The target is a KTSC domain-containing protein: MANILVTSYYSRWDLKEHKGRIAMYDSSNQLIENHLFSDPAEFQAVVSMLRNEKPLWYDTQVQHLRTGSEPVGEGENRMHEGV

The starting binder is an antibody Fv, its heavy chain (HC) and light chain (LC) each numbered sequentially: VH: QVQLVQSGAEVKKPGASVKVSCKASGYTFTSDWMNWVRQAPRQGLEWMGMINPKDGETRYAQKFKDRVTMTRDTSTSTVYMELSSLRSEDTAVYYCARYAKTPEGLWLADYWGQGTLVTVSS VL: DIVMTQTPLSLSVTPGQPASISCRSSESRLGKKSSPSIYWYLHKPGQPPQLLIYLLDLRLSGVPDRFSGSGSGTDFTLKISRVEAEDVGVYYCMQERIYSRTFGGGTKVEIK

Predicted starting complex, target first:
């Protein structure tokens, strides 16, 4: 079971064909996942996690994008955005 | 200019080892994984593995995992691939290659070394 | 391990005619669906492999628009709308998974 820290991503929504693409990368710019979307709600949900959650992990065994443990209703001052 | 410069051709006997170097310049050496790919006349292109120059983490193709070792030296911006217990079917051109997104975003920049011919013969 | 099976093994094409190369990804022992991270290379003797298509269907800058990639599931295709003399060589598909890459066996393209 490998959990990989997602450090950057690229997203594209094709306005003509109504399709999405999200590519996610590790800290050394290695591609973790190139995911294609036909459902705009699913695309939006994944973009929302990528934009709003830190740290964010990709579980390679089950293909899950997940947060770490977070207390309900608390911002993490000890969690800093990476550059 | 991004450049990947490999060591020169080698001739080896069966059972020996070979260590090929790949010196990187023109970019931040630790920013991207480095791959090793070989081209054998009968086998075509084969991915051998990759190394992360930042911390030395390696991933090897199953075919080579028992015989290949990849290392790096950050002080010289150089990666190495060592293949042991050489056989005649290991005769090939060995390439280092870097696949990295460009500074402008997603699209890939495809950078390859010039190749190193390794000949294994009795 | 993933196996990438290319067909045909070789292809002789009259200049100006289309060509189509197929690549099929095996499933893992666990039956997981293959990733759409497919790359197409042209390898000419004496040169490093040349990347044409990455991430399924994206054409690398400077690659002529007569090359296109497509596919879904386990089946992927490279099309050349009009084959030219400079297109001769061995074409390889490659599937990228997390920290792993697997090349297909290659398809030799020749001009009649």

None of these binders has been made or tested, so all structures and binding effects are predictions.

Problem: Is any binding penalty predicted from HC Trp33Arg with HC Asn52His?

Solution: Yes, a penalty. In the starting design, our first template, Trp33 hydrogen-bonds to target Asp26 and rests against Ser28 and Gln30, while Asn52 bonds to target Ser28. The variant cannot be placed reliably, so its contacts are unknown, and neither replacement can be blamed alone.

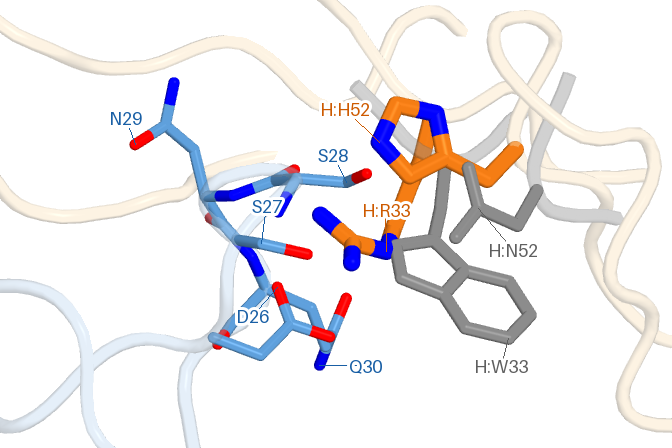
HC Trp33Arg and Asn52His overlaid on the template's pose near target residues Asp26 to Gln30, with old side chains gray, new ones orange and the target blue. These views use one predicted model apiece and draw its polar contacts as dashes; the discussion ignores those that don't recur across predictions.

Problem: Does HC Ser31Met raise, lower or preserve predicted binding?

Solution: It roughly preserves it. Serine only grazes target Ser28 and Asn29, and the longer methionine merely brushes these and Ser27. Elsewhere, the LC Leu55 backbone gains a hydrogen bond to target Asn34. The template stays.

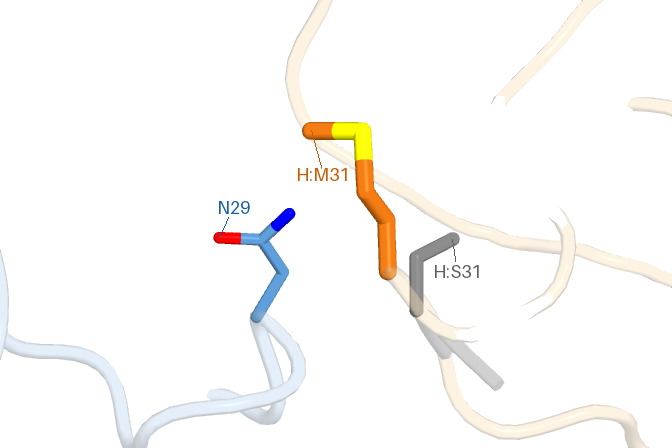
HC Ser31Met beside target Asn29.

Problem: What is the modelled binding outcome of HC Ser31Ile with HC Met50Gln?

Solution: Improved binding, and this variant becomes the template. Ile31 hardly reaches target Asn29, but Gln50 hydrogen-bonds to target Gln30, which methionine only skims. Pairing two amides plausibly helps, though the replacements are not separated here. HC Trp33 also takes over from HC Asn52 in bonding to target Ser28, while HC Lys101 loses target Ser8 and Tyr25.

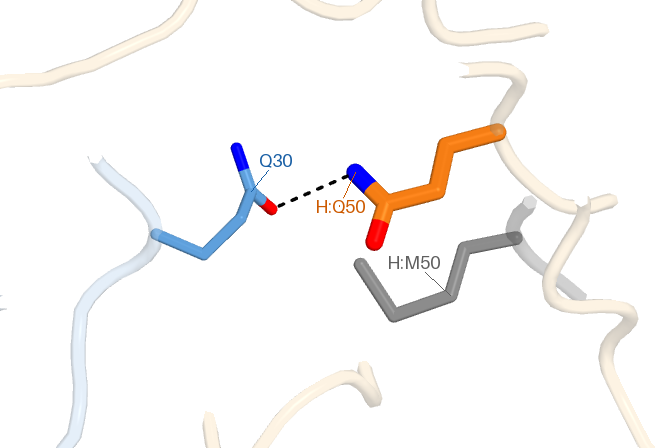
HC Met50Gln beside target Gln30.

Problem: Is a binding penalty expected from LC Leu55Lys?

Solution: Yes, a large one. Leucine lies against target Asn34, and its backbone bonds to target Arg21. A positive charge near that arginine may be unwelcome, but the variant has no trustworthy pose to confirm this.

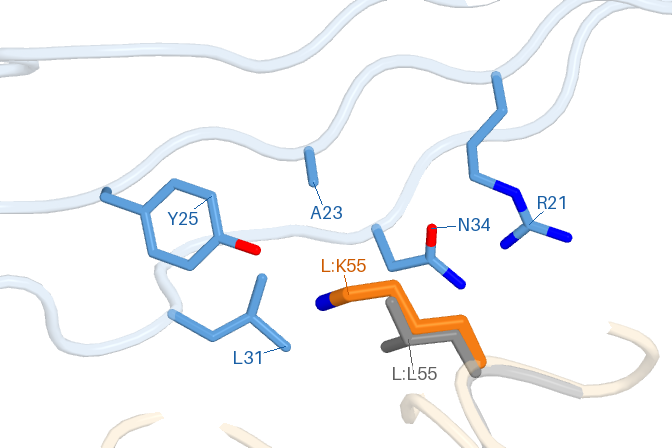
LC Leu55Lys overlaid on the template's pose, with target Arg21, Ala23, Tyr25, Leu31 and Asn34.

Problem: Do LC Ser37Val and LC Glu96Tyr together raise, lower or preserve computed binding?

Solution: They roughly preserve it, and the template stays. Val37 settles against target Leu31, which serine only grazes. Tyr96 keeps glutamate's contact with that leucine and adds a bond to its backbone. Losses may offset these gains: LC Pro36, Ile98 and Tyr99 give up contacts with target Asn34, Thr60 and Asp26, respectively.

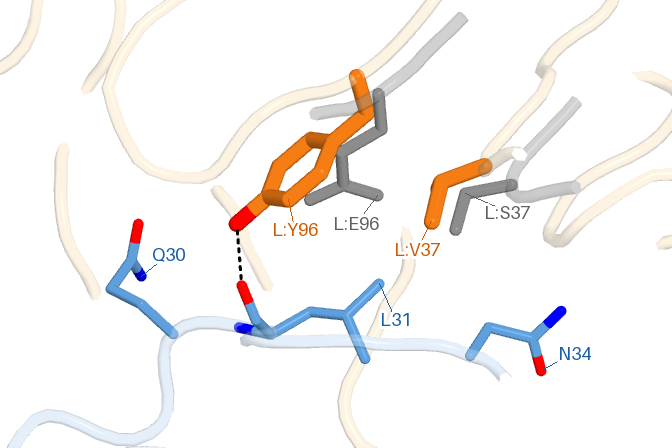
LC Ser37Val and Glu96Tyr with target Gln30, Leu31 and Asn34.

Problem: How does LC Pro36Ala affect predicted binding?

Solution: It improves it, giving a new template. Both residues touch target Leu36 and bond through their backbones to target Asn34, but alanine adds a backbone-to-backbone hydrogen bond with Asn34. Proline lacks a backbone NH, so supplying one is a likely explanation. The LC Leu55 backbone also gains a bond to that asparagine.

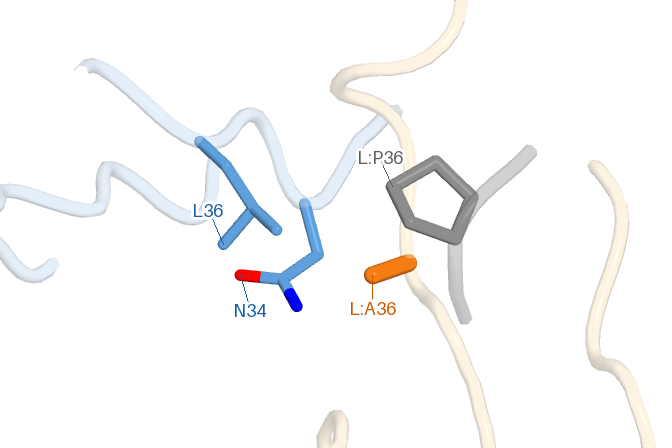
LC Pro36Ala with target Asn34 and Leu36.

Problem: Does LC Ala36Thr carry a modelled binding penalty?

Solution: Yes, it does. Threonine keeps contact with target Leu36 and adds side-chain bonds to target Asn34, but loses the backbone-to-backbone bond. Its branched side chain may disturb that pairing. Contacts from HC Pro103 to target Ser8 and LC Leu56 to target Leu36 also disappear.

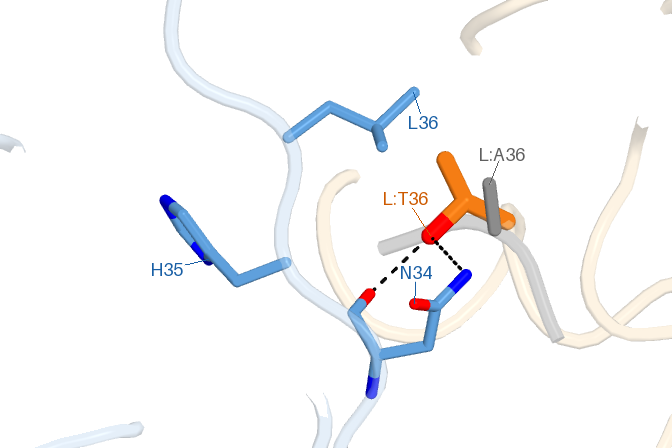
LC Ala36Thr with target Asn34, His35 and Leu36.

Problem: Do LC Ser34Arg and LC Ala36Pro together raise, lower or preserve predicted binding?

Solution: They lower it sharply. Ser34 has no stable contact, and arginine only skims target Glu33 and Gln63. Proline removes the backbone pairing with target Asn34, a residue that also loses its bond from LC Leu55 but gains one from LC Ser35. Undoing the earlier gain probably contributes, while arginine's share is unknown.

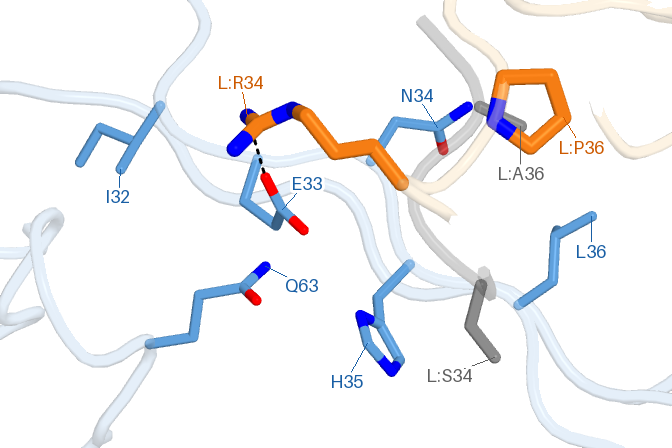
LC Ser34Arg and Ala36Pro with target Ile32 to Leu36 and Gln63.

Problem: What is the computed binding outcome of HC Lys101Gly with HC Leu106Trp?

Solution: Impaired binding. Lys101 bonds to the backbone of target Asn29 and Leu106 leans on target Tyr10, whereas neither replacement holds a contact. Backbone bonds from HC Thr102, Pro103 and Gly105 vanish too. Glycine's flexibility, tryptophan's bulk or both may unsettle this loop, CDR-H3.

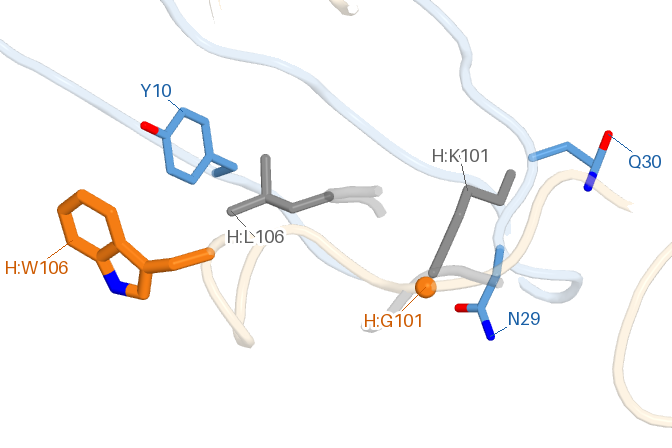
HC Lys101Gly and Leu106Trp with target Tyr10, Asn29 and Gln30.

Problem: Is any binding penalty predicted from LC Ile98Leu?

Solution: None to speak of, and no bonus either, so the template stays. Isoleucine touches target Ile4, Ile32 and Thr60, while leucine retains only Thr60. The contacts do not explain why this loss is tolerated.

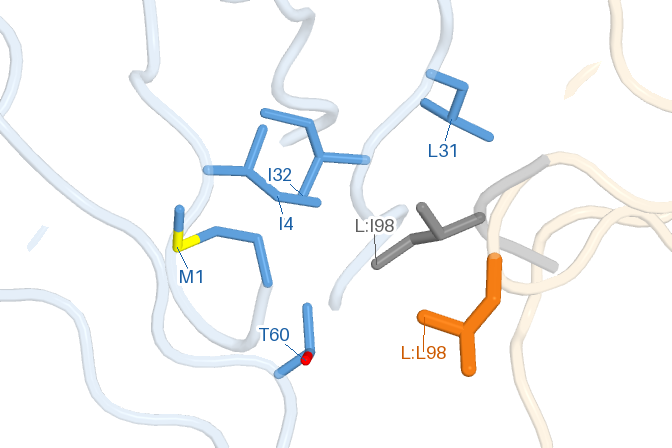
LC Ile98Leu with target Met1, Ile4, Leu31, Ile32 and Thr60.

Problem: Does LC Ser35Lys raise, lower or preserve modelled binding?

Solution: It lowers it. Serine hydrogen-bonds to target Glu33. Despite its complementary charge, lysine only lies against that glutamate and forms no salt bridge. The short hydroxyl seems to suit the geometry better.

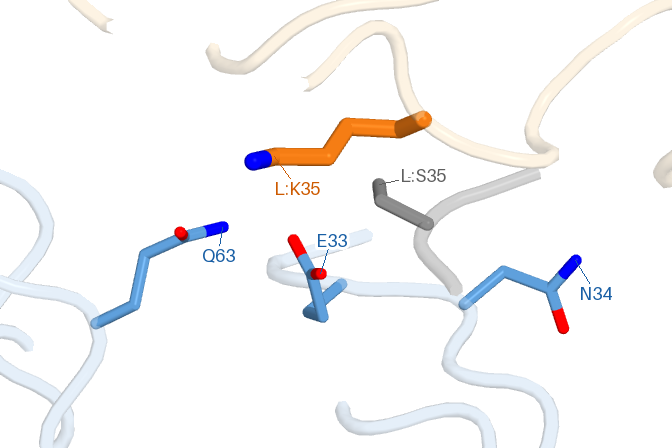
LC Ser35Lys with target Glu33, Asn34 and Gln63.

Problem: How do HC Gln50Met and LC Ser37Phe together affect predicted binding?

Solution: They impair it greatly. Methionine gives up the hydrogen bond to target Gln30. Phenylalanine presses against target Leu31 through Asn34, where serine makes only glancing contact. The pose shifts, and HC Thr102, Pro103 and Gly105 lose their backbone bonds. The ring may push the binder out of place, but neither replacement is isolated.

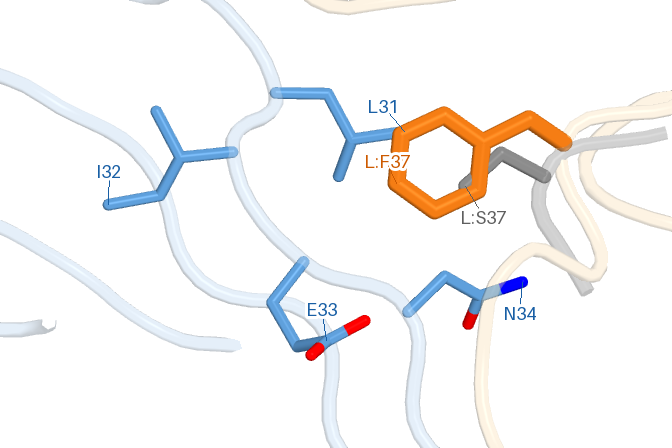
LC Ser37Phe with target Leu31, Ile32, Glu33 and Asn34.

Problem: Is a binding penalty expected from LC Ser34Asp?

Solution: None; it's a bonus, and this variant becomes the template. Where serine has no lasting contact, aspartate rests on target Leu36 and pairs with it backbone to backbone. Neighbouring LC Lys33 gains a bond to the same backbone and packing against target His35 and Phe37, although LC Leu55 loses its bond to target Asn34. Aspartate forms no salt bridge with the target, so the benefit may come from a better-seated CDR-L1 loop.

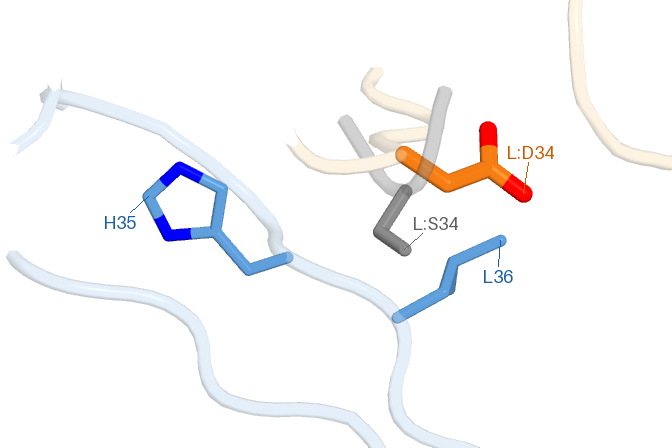
LC Ser34Asp with target His35 and Leu36.

Problem: Does LC Arg101Ser raise, lower or preserve computed binding?

Solution: It lowers it sharply. Arginine hydrogen-bonds to target Gln30, which serine appears too short to reach. HC Lys101 and Thr102 also lose bonds to target Asn29, and HC Gly105 to target Tyr25, suggesting that the arginine helps position CDR-H3.

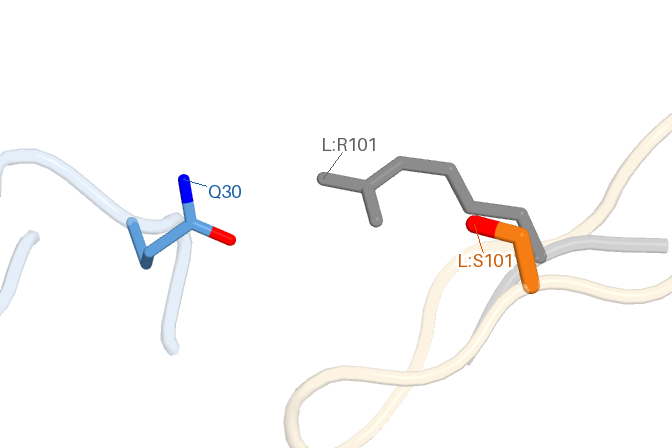
LC Arg101Ser beside target Gln30.

Problem: What is the predicted binding outcome of HC Thr102Asn?

Solution: Impaired binding. Threonine's backbone bonds to target Asn29, while asparagine makes no stable contact. HC Lys101 and Gly105 lose their bonds too, and new packing of HC Trp107 against target Tyr25 and Asn29 apparently cannot compensate. Threonine's branching may help shape the loop.

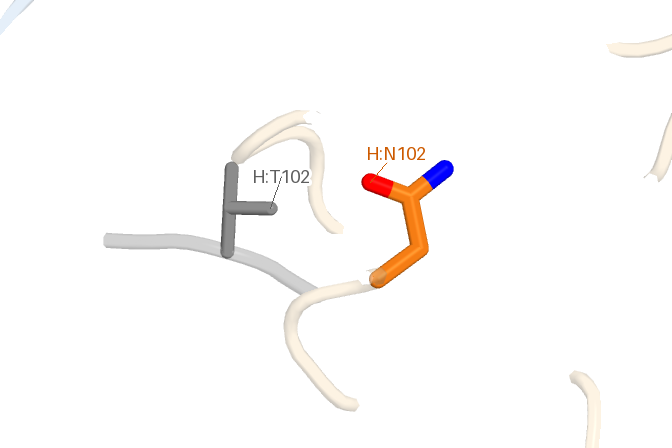
HC Thr102Asn, with the template overlaid on the variant's pose.

The best design carries HC Ser31Ile, HC Met50Gln, LC Ser34Asp and LC Pro36Ala, and is predicted to bind far better than the start: VH: QVQLVQSGAEVKKPGASVKVSCKASGYTFTIDWMNWVRQAPRQGLEWMGQINPKDGETRYAQKFKDRVTMTRDTSTSTVYMELSSLRSEDTAVYYCARYAKTPEGLWLADYWGQGTLVTVSS VL: DIVMTQTPLSLSVTPGQPASISCRSSESRLGKKDSASIYWYLHKPGQPPQLLIYLLDLRLSGVPDRFSGSGSGTDFTLKISRVEAEDVGVYYCMQERIYSRTFGGGTKVEIK

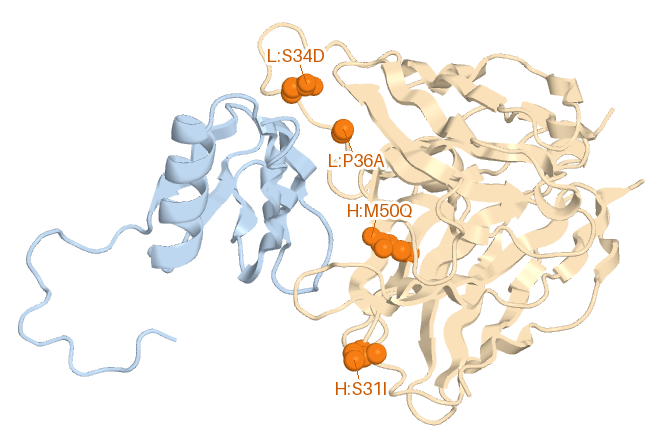
The final complex, with the target pale blue, the binder pale orange and side chains that differ from the start as orange spheres.

Against this target, the predictions favor backbone pairing with Asn34 and Leu36. That is best served here by alanine at LC 36, aspartate at LC 34 and a short, polar serine between them. Around target Ser28 to Gln30, they favor aromatic HC Trp33 and hydrogen-bond partners with enough reach, HC Gln50 and LC Arg101, though only the arginine is examined alone. They also favor keeping hydrophobic LC Leu55 and an intact CDR-H3, including HC Thr102. In the final model, salt bridges from LC Asp57 to target Arg12 and Arg21 add further support.

HC 31 and LC 98 appear more forgiving. The predictions disfavor proline or threonine at LC 36, lysine at LC 35 or 55, and possibly a bulky ring at LC 37. Throughout, extra side-chain contact tends to be a poor trade for lost backbone hydrogen bonds.